# Side-chain requirements of a nanobody interface with Immunity protein 51

A histidine in a loop of the target, Immunity protein 51 of a polymorphic toxin system, sits against a tryptophan, a threonine and a tyrosine of the starting nanobody. All structures and effects described here are predicted by computation, and none has been checked in the laboratory.

Target sequence: MTADRETFDPLVLIEYDHRPGSYGLLLTDDRMVEVDEAFEAAGQQNGGYGWEAVARSAVRTRAPHLEGRFRYDPEAGMFVAYGDDGAALRELGALLAEAFRDRAALRGLLDAADPDWFD

Starting nanobody: EVQLLESGGGEVQPGGSLRLSCAASGFTLSSDIMSWYRQAPGKQREWVSTIYFGGSTDYAESVKGRFTISRDNAKNTLYLQMSSLRAEDTAVYYCARANLNNLITIERVKPDVWGQGTLVTVKP

Folding the sequences together gives this model.
């Protein structure tokens, strides 16, 4: 049991049994709806692909040292980042949790994102 | 009731092909991690392939380039296309689901539902 639920909430970090040492950082649509207004105001779709764009924006603007240390595999109802670098995924988790809690920060990341990331 | 039902197994010559199917009921297949495993006589069950939520795939080295995992979300069915089959591929093949509900951080996610299996025999 860890206390980092407060650090990452609403995101969850898991390890895959079929590939020990591989992790997934997840955000589900039942939590995404809590920030619909920020996406709507930015003219962007809230969902797994939208949160990939937020993640890419956060990495580019706040944490360029994370570039290339994980990959994305979202779907409409779930954001996923995965890889074998658990420390990098924890840092990403903290960045996205911060954006989740701070609407102005989230809007800034959305505005800074490449429009092509929302396709 | 959550169930997985494999089909498509049988006997095949070396170098042949088979397509396995896994019909899922009681849940939406695309909402979970879906995998194929296999167990040869006298061996431990081994992982073969996984398809993730966004459609990304992963394979054990022993089958990479020869097997393809896929899914048809409209039919709620998982597939394993096997080609260039060899004697060492003889095994009972199992479809497996790993559910992601009620996860906590740093939990190892493993299959919670298994099918009954379908036998593939590659002739010597």
């Amino acid at each position: 049991m860890t206390a980092d639920r407060e650090t990452f909430d609403p995101l969850v970090l898991i390890e895959y049994d079929h590939r020990p040492g591989s992790y997934g950082l997840l955000l589900t649509d039942d939590r995404m709806v809590e920030v619909d207004e920020a996406f709507e105001a930015a003219g962007q779709q809230n969902g797994g692909y939208g949160w990939e764009a937020v993640a890419r924006s956060a990495v580019r603007t706040r944490a360029p040292h994370l570039e290339g240390r994980f990959r994305y595999d979202p779907e409409a109802g779930m954001f996923v980042a995965y890889g074998d670098d658990g420390a990098a995924l924890r840092e990403l988790g903290a960045l996205l949790a911060e954006a989740f809690r701070d609407r102005a920060a989230l809007r800034g990341l959305l505005d800074a994102a490449d429009p092509d990331w929302f396709d | 009731e959550v169930q997985l039902l494999e089909s498509g197994g049988g006997e095949v010559q070396p170098g042949g092909s088979l397509r396995l199917s896994c019909a899922a009921s009681g849940f939406t297949l695309s909402s979970d991690i879906m995998s194929w495993y296999r167990q040869a006589p006298g061996k431990q069950r081994e992982w073969v392939s996984t398809i993730y939520f966004g459609g990304s795939t992963d394979y054990a080295e022993s089958v990479k380039g020869r097997f393809t995992i896929s899914r048809d979300n409209a039919k709620n069915t998982l597939y394993l296309q096997m080609s260039s089959l060899r004697a060492e591929d003889t095994a009972v093949y199992y479809c497996a689901r790993a559910n992601l509900n009620n996860l906590i951080t740093i939990e190892r996610v493993k299959p919670d539902v298994w099918g009954q299996g379908t036998l593939v025999t590659v002739k010597p």

Numbering is sequential along each chain and follows no antibody scheme. The binder's CDR2 and framework meet that histidine, H18, and its neighbor R19. CDR2 also reaches the target's D73–E75 loop, while CDR3 pairs with its V12–Y16 strand. Each mutant is compared with the parent sequence, the best design at that point.

## The CDR2 turn and the CDR3 strand

G54I/I104V is predicted to be strongly unfavorable for binding. In the parent sequence, G54 of CDR2 grazes the target's D73–E75 loop, and I104 of CDR3 brushes target M1 and V12–I14. The mutant cannot be placed reliably on the target, and this pair alone does not show which substitution is responsible.

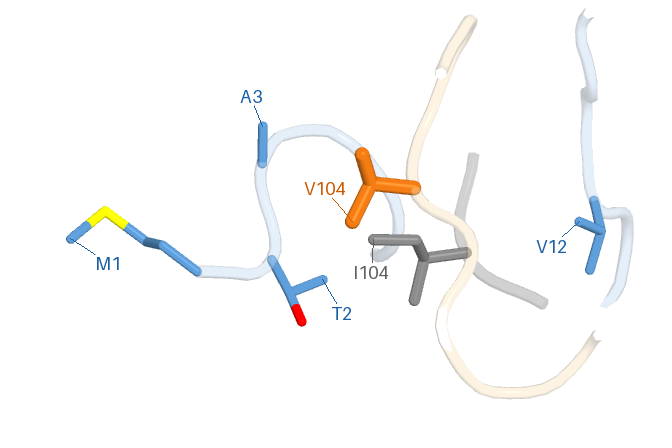
The I104V site of G54I/I104V, with the old side chain gray, the new one orange, and target M1, T2, A3 and V12 blue. The close-ups each come from a single predicted structure, whose polar contacts are dashed; the text goes by what most predictions agree on, which may be fewer bonds.

With I104V alone, the modelled binder appears to bind about as tightly, and the parent sequence stays. Valine, one carbon smaller, keeps the marginal contact with target V12–I14. The preceding loss therefore probably involves G54I, at least in this background.

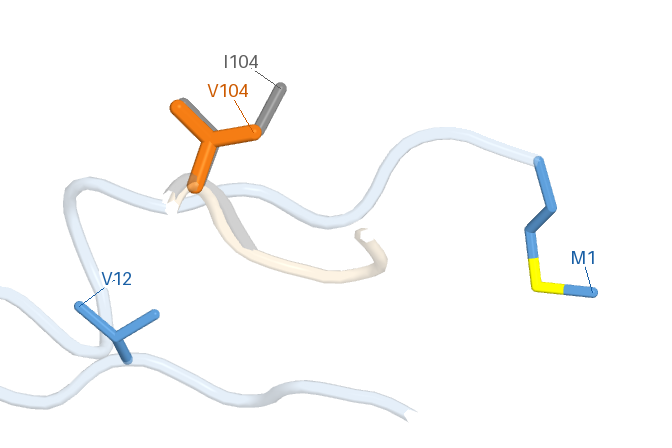
I104V beside target M1 and V12.

In the T105V/E107K mutant, the binder's predicted hold is far weaker. Binder T105 originally rests against target F8 and L13 and hydrogen-bonds to the L13 backbone, while E107 pairs backbone to backbone with target E15. Valine lacks the threonine hydroxyl and lysine reverses a charge, but no dependable complex emerges, and the two effects cannot be separated.

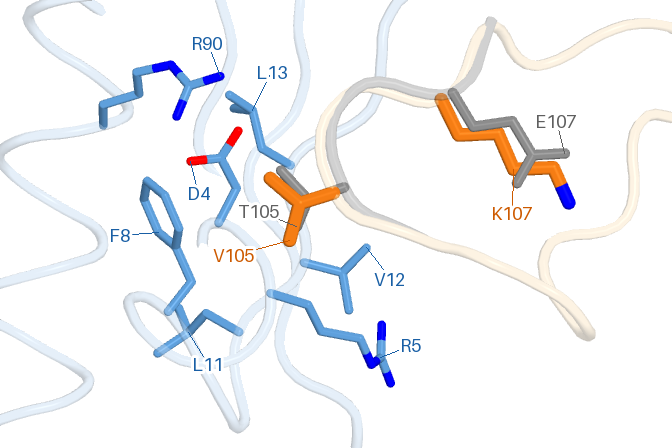
T105V/E107K with target D4, R5, F8, L11, V12, L13 and R90.

Relative to the parent sequence, P111L is predicted to strongly disfavor complex formation. P111 of CDR3 has no persistent target contact and the mutant has no well-defined binding mode, so contacts do not explain the loss. Proline's rigid ring may help hold CDR3 in shape.

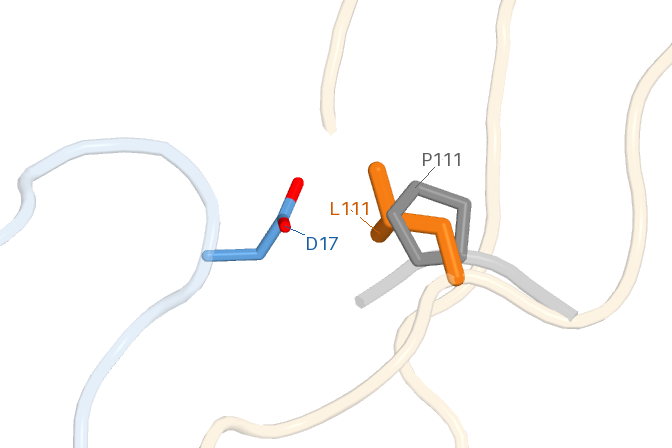
P111L with target D17.

In predicted binding, the R108I mutant is essentially unchanged and is not kept. Binder R108 forms salt bridges with target E15 and D17 and lies against P20, whereas isoleucine only touches D17. Binder T105 also loses its hydrogen bond and packing with target L13. The salt bridges may contribute little net energy, as is common where water competes for charges.

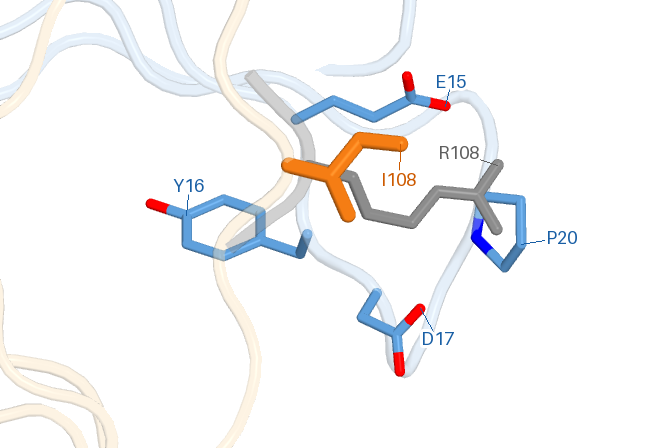
R108I with target E15, Y16, D17 and P20.

## Backbone contacts in CDR2 and CDR3

Y59F is computed to be neutral for binding and is not adopted. This CDR2 residue hydrogen-bonds to target R19 through its backbone, which phenylalanine does equally without the ring hydroxyl.

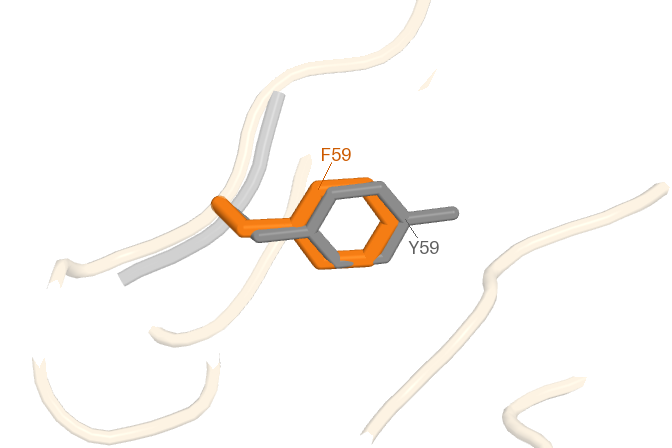
Y59F, with no target residue near enough to be drawn.

With I106L, the binder is predicted to bind more tightly, and this mutant becomes the parent sequence. Both isomers make a backbone hydrogen bond with target L13, yet binder residues 105 and 106 now cease packing against it. The contacts offer no clear reason for the gain.

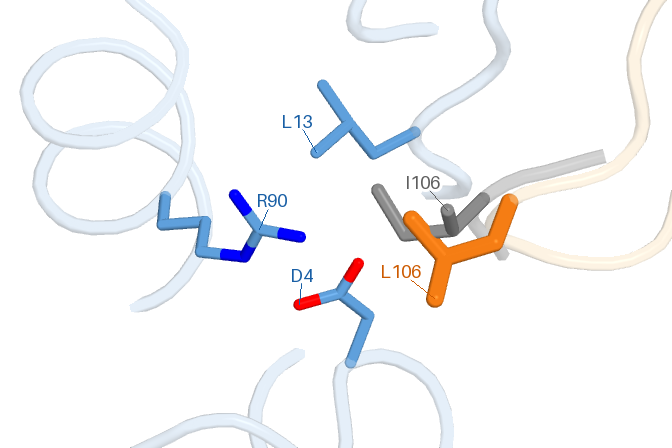
I106L with target D4, L13 and R90.

In the G54L mutant, the computed hold on the target is far weaker. Binder G54 by now makes a backbone hydrogen bond to target D73, whereas the leucine mutant yields no trustworthy placement. As with G54I, the turn seems to accommodate a bulky aliphatic group poorly in its present surroundings.

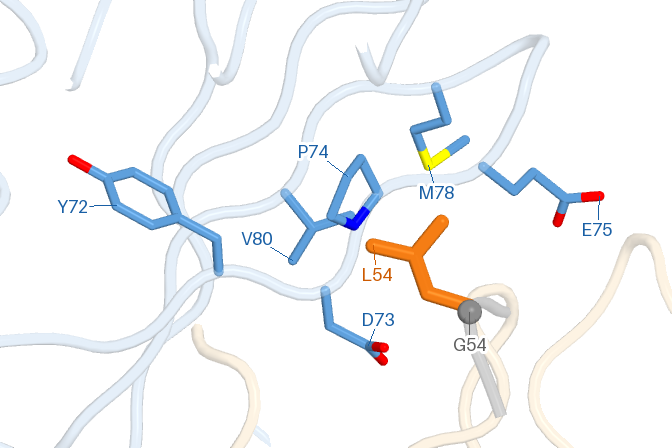
G54L laid onto the parent's pose, with target Y72, D73, P74, E75, M78 and V80.

## The target's aspartates and the paired strand

Relative to the parent sequence, S56R/N101R is predicted to favor complex formation, and both substitutions are carried forward. In CDR2, the serine's hydrogen bond to target D73 becomes a salt bridge, and the longer side chain reaches Y82. In CDR3, N101 has no stable partner, but R101 lies on target T28 and forms salt bridges with D29 and D30. Binder L100 also gains contact with target L26. Both arginines complement acidic patches, although their individual shares are unresolved.

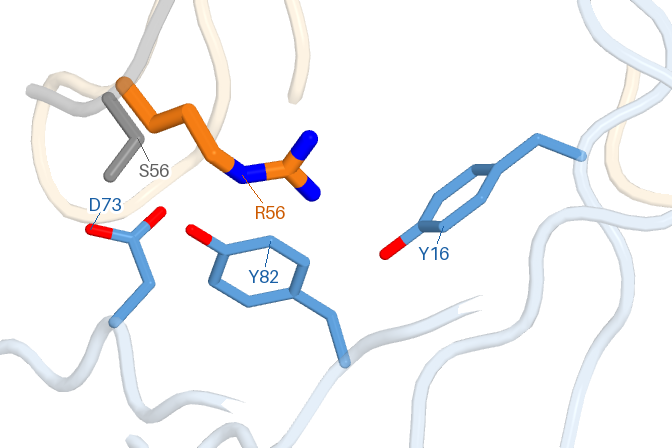
The S56R site of S56R/N101R, with target Y16, D73 and Y82.

Binding-wise, the R56H/T105I mutant is predicted to be impaired. Binder H56 still touches target D73 and Y82 but forms no salt bridge. I105 gives up the hydrogen bond to the target's L13 backbone and only skims T2 and R5. Elsewhere, binder R101 loses target T28 and D30, and binder L103 loses I14. Either substitution could account for the decline.

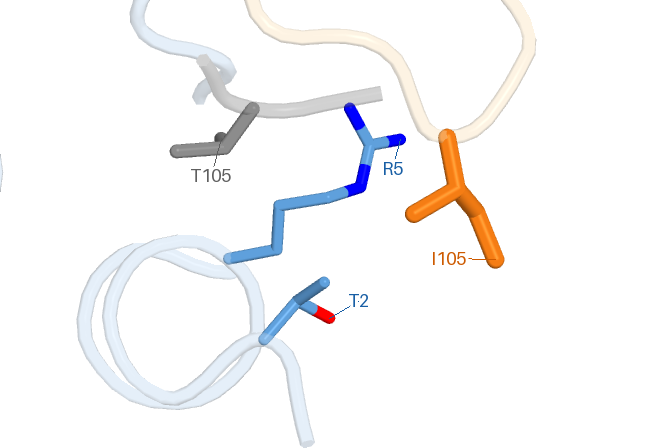
The T105I site of R56H/T105I, with target T2 and R5 and the parent binder laid onto the mutant's pose.

E107T is expected to be neutral for binding and is not retained. The backbone hydrogen bond to target E15 persists, suggesting that this CDR3 position acts mainly through its main chain.

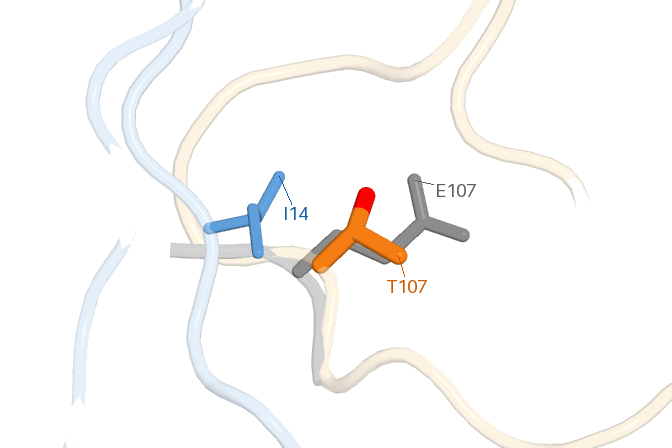
E107T beside target I14.

With I104V in the current background, the binder again appears to bind about as tightly in the model. Either side chain sits at the fringe of target V12–I14, and isoleucine stays.

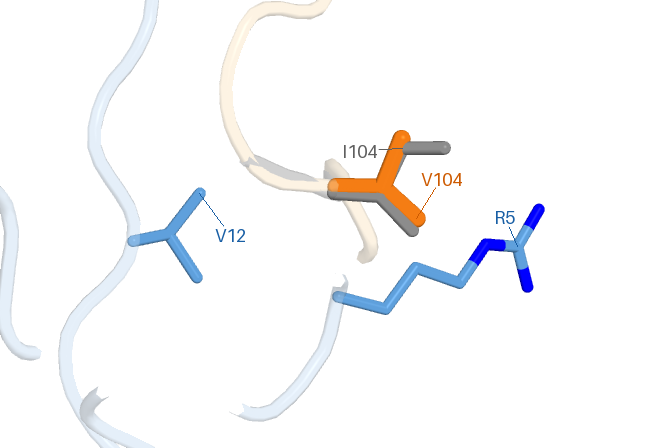
I104V with target R5 and V12.

## CDR2 against the H18 and D73 loops

In the Y52F mutant, the binder's predicted hold is weaker. The ring still rests on target Y16 and H18, but the hydrogen bond to H18 disappears. Because only the hydroxyl is removed, that bond is the likely source of the difference.

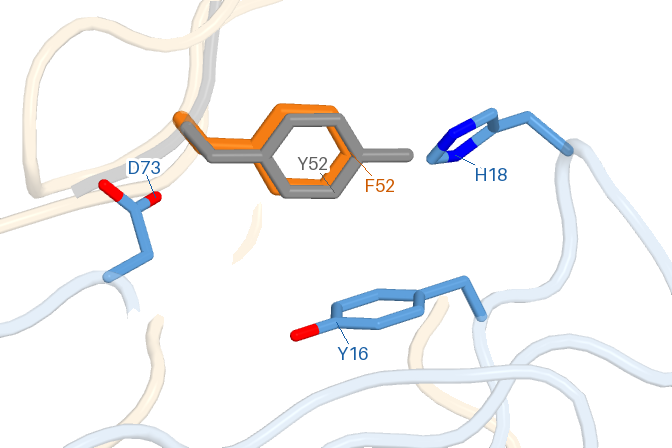
Y52F with target Y16, H18 and D73.

Relative to the parent sequence, R56L is computed to disfavor complex formation. Leucine contacts target D73 and Y82 but cannot pair with the carboxylate. This single substitution supports a role for the positive charge, consistent with the earlier histidine mutant.

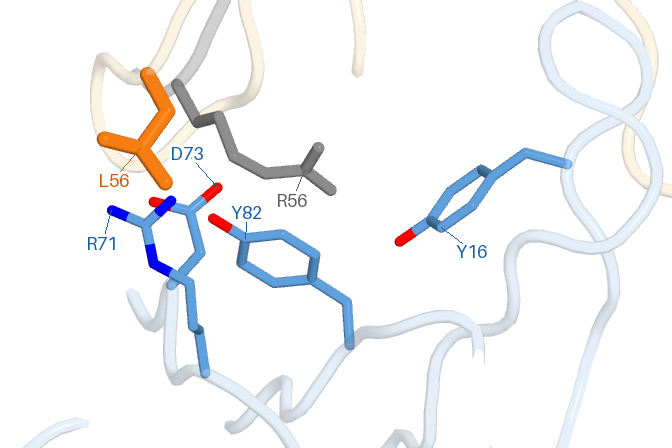
R56L with target Y16, R71, D73 and Y82.

In predicted binding, the G54R mutant is improved, and it becomes the parent sequence. Arginine keeps the backbone hydrogen bond to target D73 and adds packing against Y49, D73 and P74. Binder F53 gains a backbone hydrogen bond to D73, and binder R56 a hydrogen bond to Y82. These additions apparently outweigh the loss of binder I33's contact with target Y16 and of binder R101's salt bridge to D30.

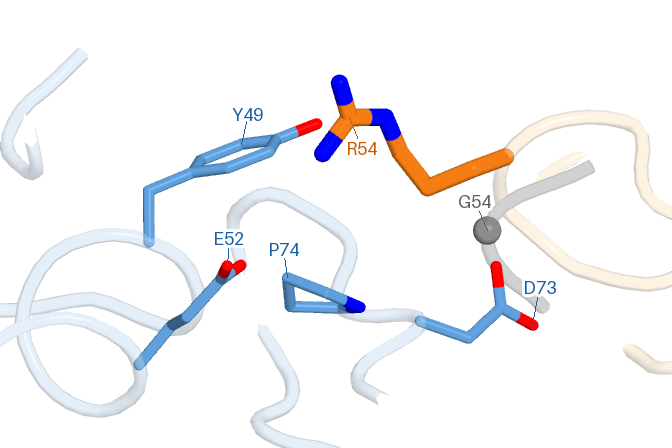
G54R with target Y49, E52, D73 and P74.

R54I is predicted to be neutral for binding, so arginine remains. Isoleucine loses target Y49 but preserves the backbone bond and the packing on D73 and P74, so charge seems unnecessary here. The same residue accompanies a large loss in the starting background, which suggests that tolerance depends on context, perhaps on nearby binder R56. No mutant isolates that dependence.

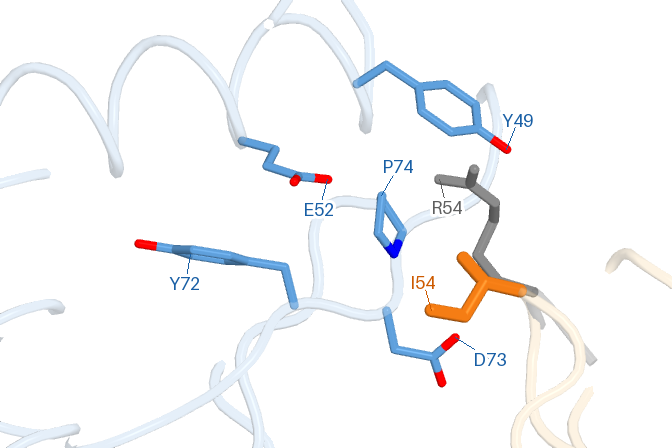
R54I with target Y49, E52, Y72, D73 and P74.

With T50S/D58H, the binder is expected to bind far less tightly, and the parent sequence stands. Binder T50 leans on target H18, and D58 forms a salt bridge with target R19. The mutant removes a methyl group from one and the negative charge from the other. Its bound arrangement is uncertain, and either change may be responsible.

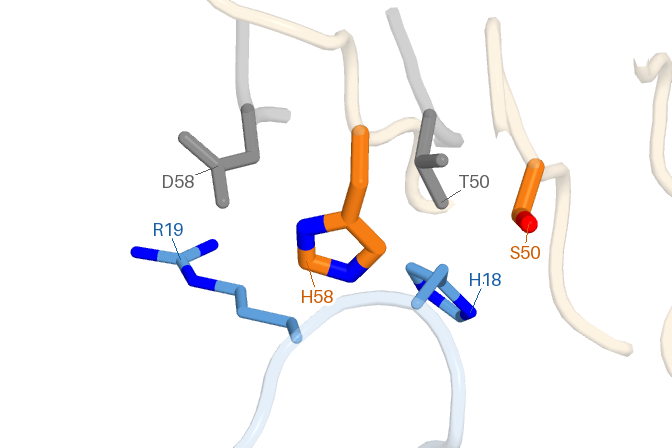
T50S/D58H with target H18 and R19.

## The complete interface

The best design carries G54R/S56R/N101R/I106L. It is predicted to bind far better than the starting nanobody, with a confidently modelled interface.

Final sequence: EVQLLESGGGEVQPGGSLRLSCAASGFTLSSDIMSWYRQAPGKQREWVSTIYFRGRTDYAESVKGRFTISRDNAKNTLYLQMSSLRAEDTAVYYCARANLRNLITLERVKPDVWGQGTLVTVKP

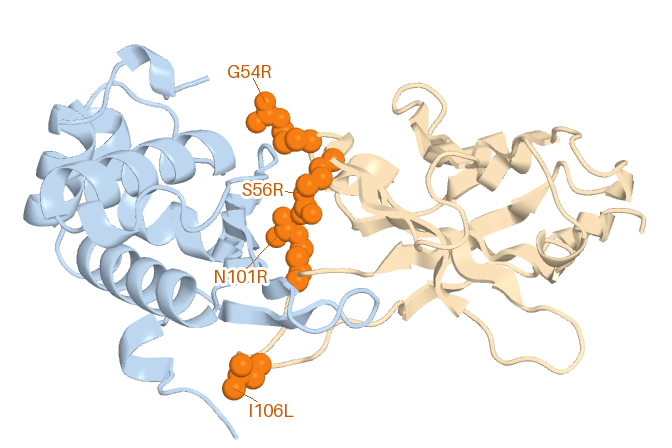
The whole final complex, with the target pale blue, the binder pale orange, and the side chains of G54R/S56R/N101R/I106L as orange spheres.

The predictions favor a binder that engages three regions. At the target's H18–R19 loop, they favor a hydroxyl-bearing aromatic ring at binder position 52, with W47, T50 and acidic D58 left in place. Around the target's aspartates, they favor arginine at 56 facing D73, together with arginine at 101 facing D29, while hydrophobic F53 and L100 cover target M78. In that setting, position 54 accepts arginine or isoleucine. Along the target's strand, they favor backbone pairing through binder residues 106, 107 and 109, with leucine preferred to isoleucine at 106. Binder positions 59, 104, 107 and 108 each tolerate the single substitution tried.

The models argue against removing the Y52 hydroxyl or the R56 charge, replacing P111 with leucine, or placing a bulky aliphatic residue at 54 in the earlier backgrounds. They also disfavor the paired substitutions that alter T105, and the joint replacement of T50 and D58.